# Mutating a minibinder against a DUF7793 domain-containing protein

The binder covers a largely hydrophobic helix on its target, a DUF7793 domain-containing protein from an Acidimicrobiia bacterium, along with neighboring strand and loop residues.

Target sequence: MSEPIRTPIGMMWVNEAGLLYHRLDEGVIVRAEHAAGIREAVREVSGGAPIRAVVDISGVEFADRKARDAIASSLDDSNEVATAVVVGSPVSRALGTLFLKLSRPARPVRLFLDEEEAARWVAAVPDSD

Starting binder, 90 residues: MSQKEAKKKLKKIFKEVKEKSSEEELKELLKEAQEVFNIAFDELMKELGINFGNIETELSEEDEEYLLWILEKLYEIKKKVRKKLKKLKQ

All structures and effects on binding here are computed, not measured. Each design is compared with the parent sequence, the best so far. Mutations are always in the binder.

## N54->Q and L74->M

Loop residue N54 has no stable target contact, and L74 in helix 3 grazes target V91. How do these mutations rate for predicted binding?

Result: Harmful, most likely.

Neither new residue holds a contact, although binder I55 reaches target L111. The contacts offer no clear explanation.

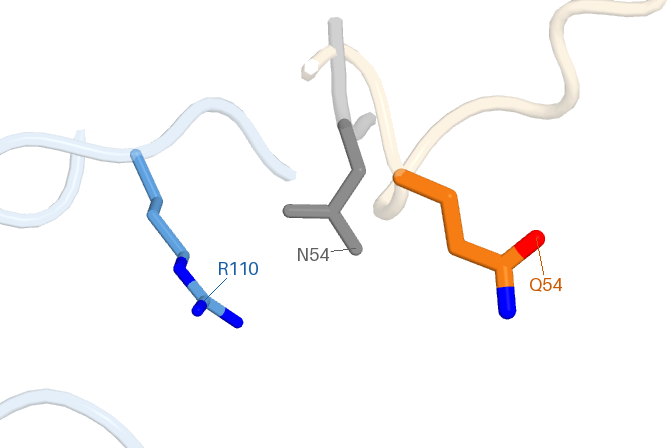
N54->Q near target R110, with the old side chain gray, the new one orange and target residues blue. These views use one predicted model apiece and draw its polar contacts as dashes; some don't hold up in repeat predictions, and the text doesn't count them.

## F37->Y and L59->G

F37 in helix 2 rests on target P90 and V91, and loop residue L59 on target K101. How well is the binder predicted to bind after these mutations?

Result: Probably less well than before.

Y37 keeps both contacts and hydrogen-bonds to P90's backbone. G59 loses K101, as does binder T57. Glycine may loosen the loop, though tyrosine could also be responsible.

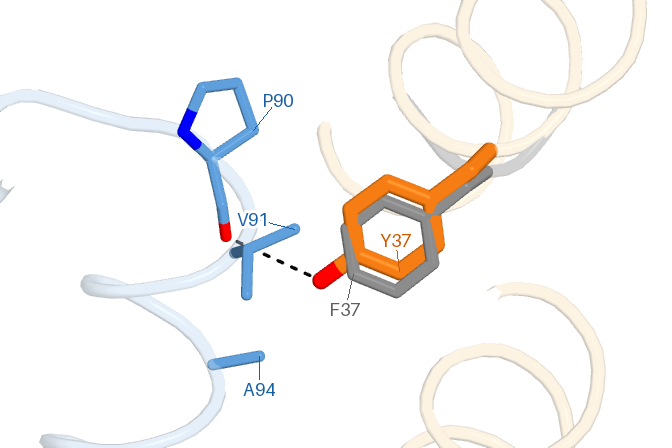
F37->Y with target P90, V91 and A94.

## K83->D

K83 in helix 3 makes no lasting target contact. On a budget reserved for improved binding, does this mutation qualify?

Result: It doesn't; predicted binding is flat.

D83 also stays clear, probably explaining why the charge reversal is tolerated.

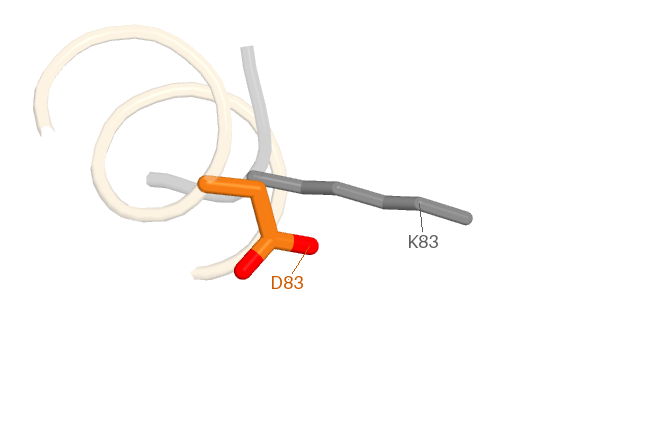
K83->D, with no target residue close enough to draw.

## G53->N and L68->T

Loop residue G53 brushes target R110, while L68 in helix 3 lies against target L98. Do these mutations tighten or loosen the modelled complex?

Result: They tighten it, and this becomes the parent sequence.

N53 still brushes R110, T68 only skims L98, and binder I55 gains target L111. Replacing glycine may steady the loop, but neither mutation can be credited separately.

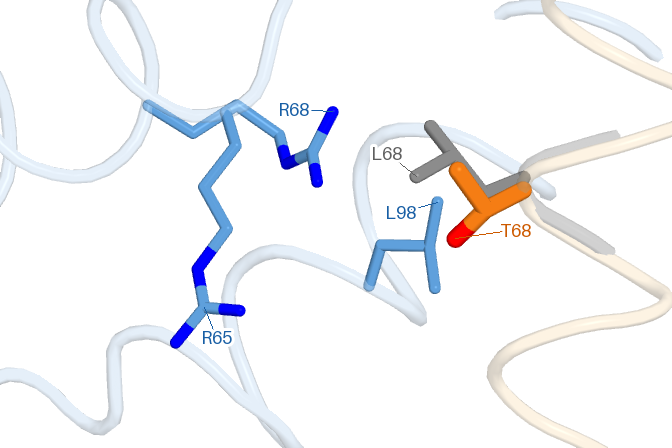
L68->T with target R65, R68 and L98.

## F41->Y and F52->M

F41 in helix 2 meets target R93 and A94. Loop residue F52 covers target R93, L111 and L113. How does this pair rate?

Result: Neutral for predicted binding, most likely.

Both keep their contacts, and Y41 hydrogen-bonds to target T97. Methionine seems long and hydrophobic enough to stand in for the ring.

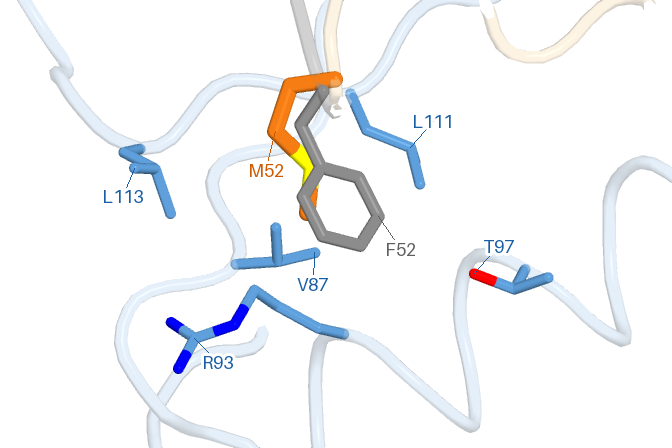
F52->M with target V87, R93, L111 and L113.

## N53->F and E72->L

N53 lightly touches target R110, and E72 in helix 3 leans on target F62. How does the mutated binder fare?

Result: It is predicted to bind less well than before.

L72 keeps F62. F53 settles against target R93 and L111, while binder I55 loses L111. The ring may crowd the loop, or removing glutamate may be costly.

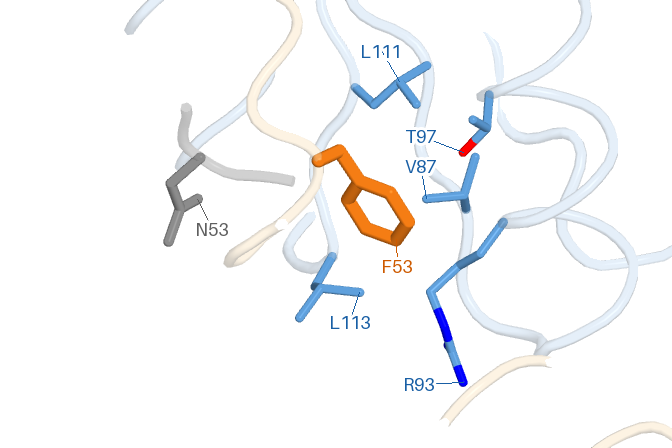
N53->F near target R93 and L111, with the old binder overlaid on the new pose.

## E58->D and T68->V

Loop residue E58 grazes target K101, and T68 skims target L98. Does this pair qualify as an improvement?

Result: It doesn't; computed binding stays level.

D58 loses its contact, while V68 sits more firmly against L98. Extra hydrophobic contact here seems to buy little.

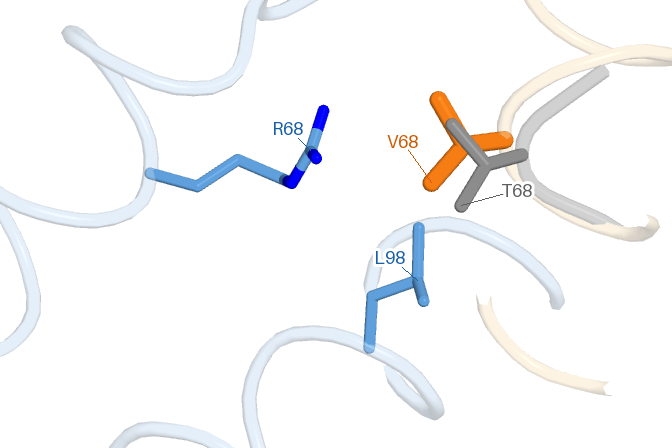
T68->V with target R68 and L98.

## S22->N and S60->G

Neither loop serine has a stable target contact. Does the complex tighten or loosen?

Result: Neither; modelled binding is about the same.

The replacements also stay off the target, so there is probably little to disturb.

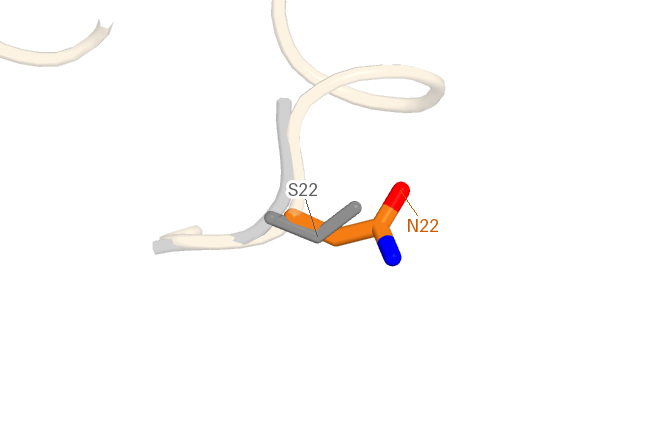
S22->N, with no target residue within drawing range.

## N53->T and K78->A

N53 brushes target R110, and K78 in helix 3 lies against target E61. How do these mutations rate?

Result: Most likely neutral for computed binding.

T53 loses its contact and A78 only grazes E61. Binder R82 still pairs with E61, perhaps making the lysine dispensable.

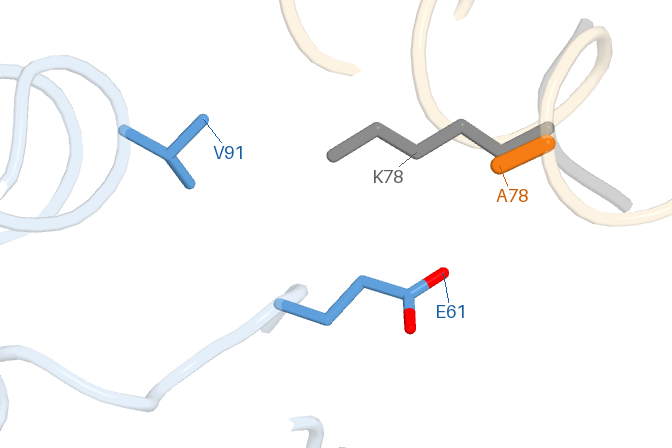
K78->A with target E61 and V91.

## S60->G

Loop residue S60 holds no target contact. How well is the binder expected to bind with this mutation alone?

Result: Probably about as well as before.

G60 grazes target K101, which trades binder T57 and L59 for binder E64. The loop apparently has several comparable arrangements.

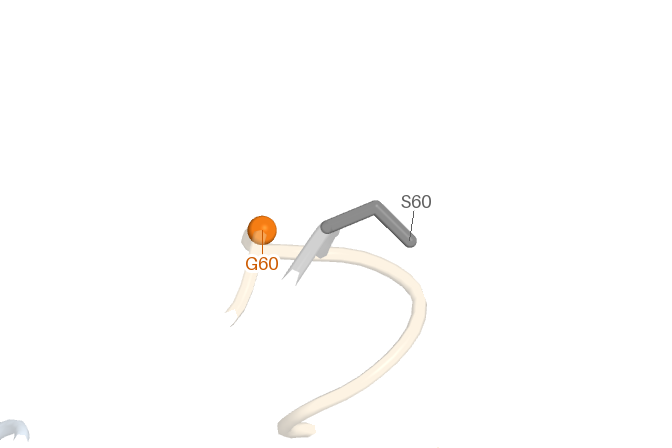
S60->G, with no target residue near enough to show.

## F37->L and L71->A

F37 covers target P90 and V91. L71 in helix 3 nestles against target A94, L95 and L98. Does this design earn a place in the budget?

Result: It doesn't; predicted binding falls sharply.

L37 keeps both partners, but A71 loses all three and merely brushes target F62. A gap against the hydrophobic helix is the likely cause, though L37 may contribute.

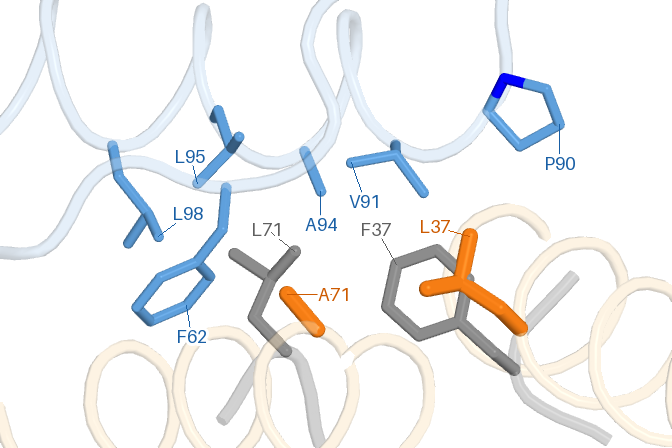
L71->A and F37->L with target F62, P90, V91, A94, L95 and L98.

## L67->P

L67 in helix 3 contacts target A94 and L98. Does proline tighten or loosen the complex?

Result: It loosens the modelled complex.

P67 keeps only L98, and binder F41, I55 and L71 each lose a contact. Proline lacks a backbone NH and probably distorts the helix.

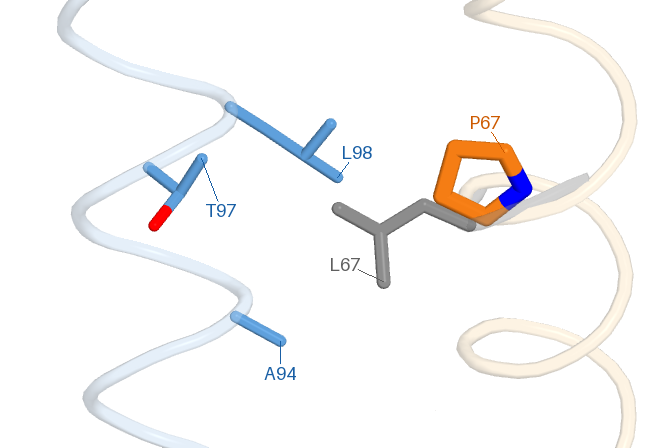
L67->P with target A94, T97 and L98.

## N54->D

N54 sits in the loop without a lasting target partner. How does aspartate rate?

Result: Neutral for modelled binding, most likely.

D54 forms a backbone hydrogen bond with target K101, and binder N53 replaces I55 against target L111. These shifts may cancel out.

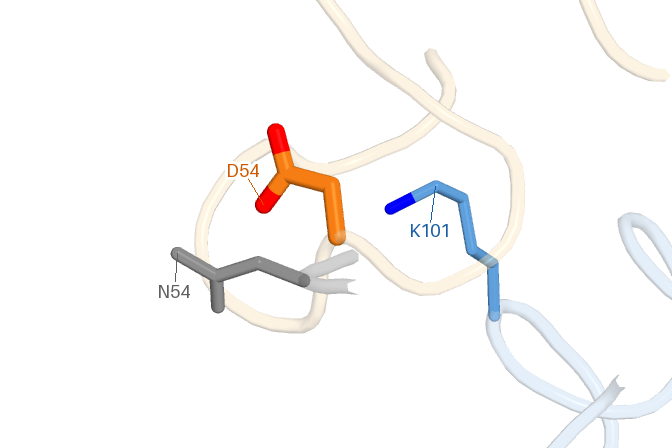
N54->D near target K101, with the old binder overlaid on the new pose.

## E58->I

E58 only just reaches target K101. How is predicted binding after this mutation?

Result: Probably much as before.

I58 makes no stable contact, and the backbone hydrogen bond with K101 passes from binder T57 to L59. The negative charge appears unnecessary.

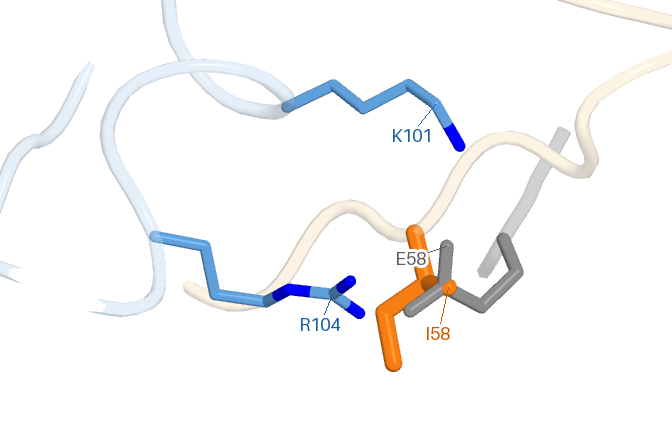
E58->I with target K101 and R104.

## F37->N and F52->V

F37 rests on target P90 and V91, while F52 spans target R93, L111 and L113. Does this pair qualify as an improvement?

Result: It doesn't; predicted binding drops steeply.

Polar N37 loses both partners. Shorter V52 keeps L111 and L113 but exchanges R93 for target F112. Uncovering hydrophobic surface probably hurts, though the two effects can't be separated.

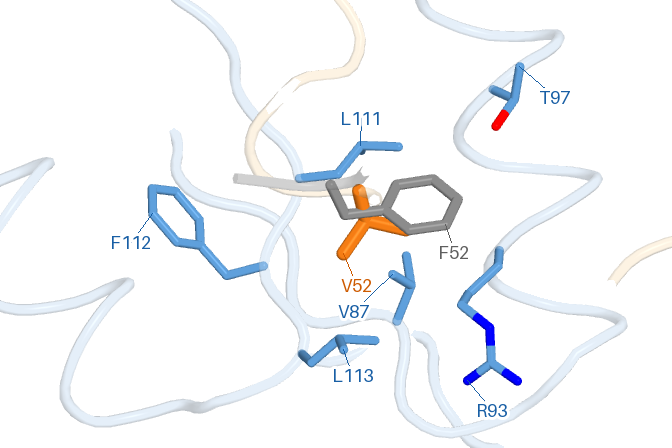
F52->V with target R93, L111, F112 and L113.

## K80->E and R82->K

In helix 3, K80 has no target partner, while R82 forms a salt bridge with target E61. Does the complex tighten or loosen?

Result: Neither; modelled binding is essentially unchanged.

E80 stays clear and K82 preserves the bridge, suggesting that either positive residue serves.

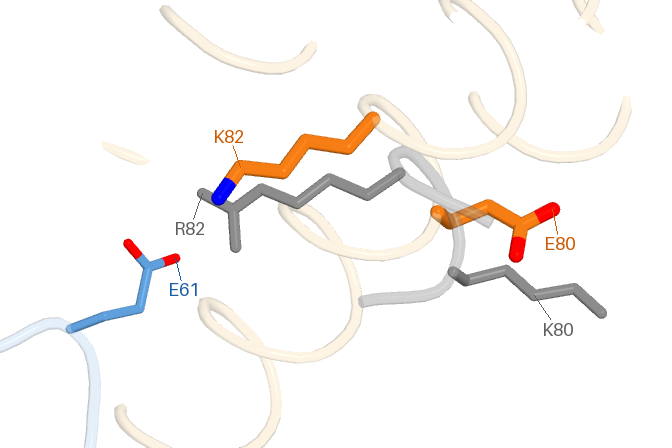
R82->K and K80->E with target E61.

## E72->M and R82->N

E72 lies against target F62, and R82 pairs with target E61. How do these mutations rate?

Result: Most likely harmful to predicted binding.

M72 keeps F62, but uncharged N82 loses the salt bridge and binder I55 leaves target L111. The bridge is a plausible cause, yet both designs replacing E72 fare worse.

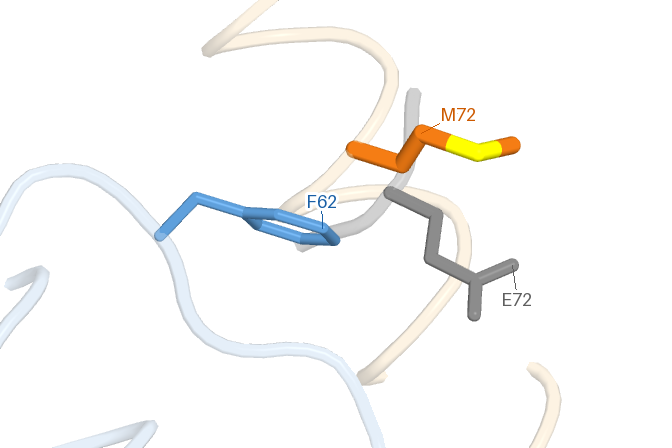
E72->M with target F62.

## T57->D

Loop residue T57 makes a backbone hydrogen bond with target K101. How well is the aspartate variant expected to bind?

Result: Probably about as well as the parent sequence.

The bond disappears, as does binder L71's contact with target A94. Neither seems essential alone.

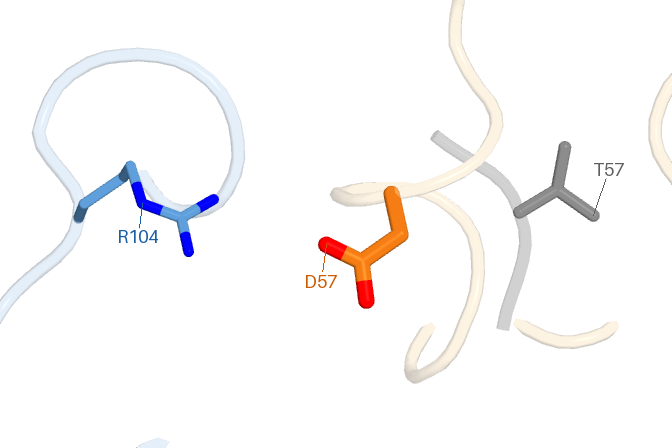
T57->D near target R104, with the old binder overlaid on the new pose.

## F41->L

F41 presses against target R93 and A94. Does leucine qualify as an improvement?

Result: It qualifies; predicted binding goes up, and this becomes the parent sequence.

L41 contacts target P90 and A94. Binder M45 gains target T97, and binder L71 trades A94 for target F62. The smaller side chain may let the helices seat better, which fits tyrosine bringing no gain.

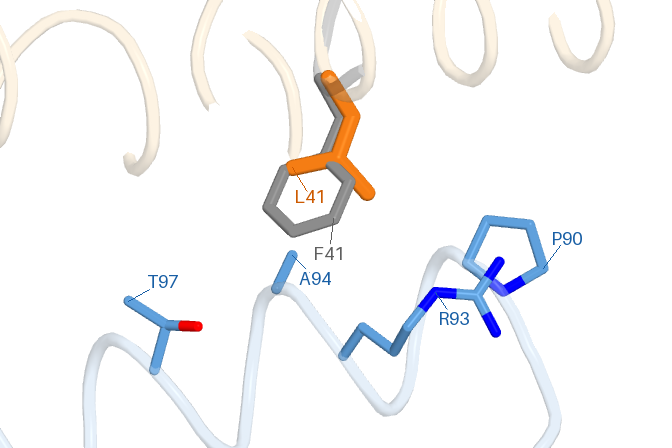
F41->L with target P90, R93, A94 and T97.

## What this target wants from a binder

The best design carries F41->L, G53->N and L68->T. It is predicted to bind better than the starting binder, with a confidently modelled interface.

Final binder: MSQKEAKKKLKKIFKEVKEKSSEEELKELLKEAQEVFNIALDELMKELGINFNNIETELSEEDEEYLTWILEKLYEIKKKVRKKLKKLKQ

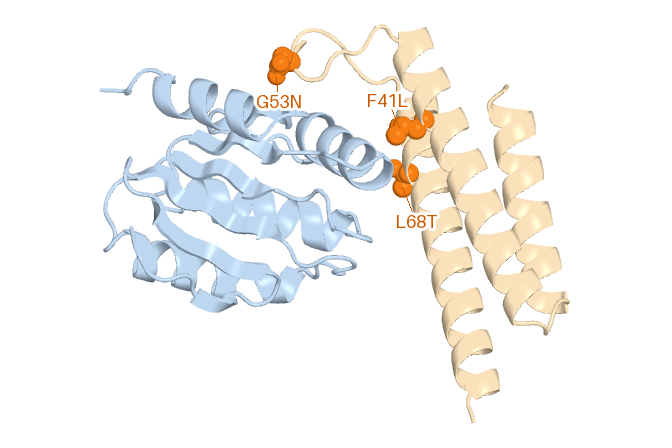
The final complex, with the target pale blue, the binder pale orange and mutated side chains as orange spheres.

The predictions favor hydrophobic coverage of the target helix from P90 to L98, supplied by binder F37, L41, M45, L67 and L71. Leucine beats phenylalanine at binder position 41, the only gain traced to a single mutation. Position 52 appears to need a large hydrophobic residue, phenylalanine or methionine, to span target R93, L111 and L113.

At the edge, the predictions favor arginine or lysine at binder position 82, opposite target E61. Binder E72 and Y75 lie against target F62 and are worth keeping, although Y75 is untested. Small side chains suit binder positions 53 and 68, while 57, 58 and 60 tolerate change.

The predictions argue against proline at binder position 67 and, less certainly, glycine at 59 or a bulky ring at 53. The largest computed losses come from shrinking two hydrophobic residues at once, F37 together with either L71 or F52.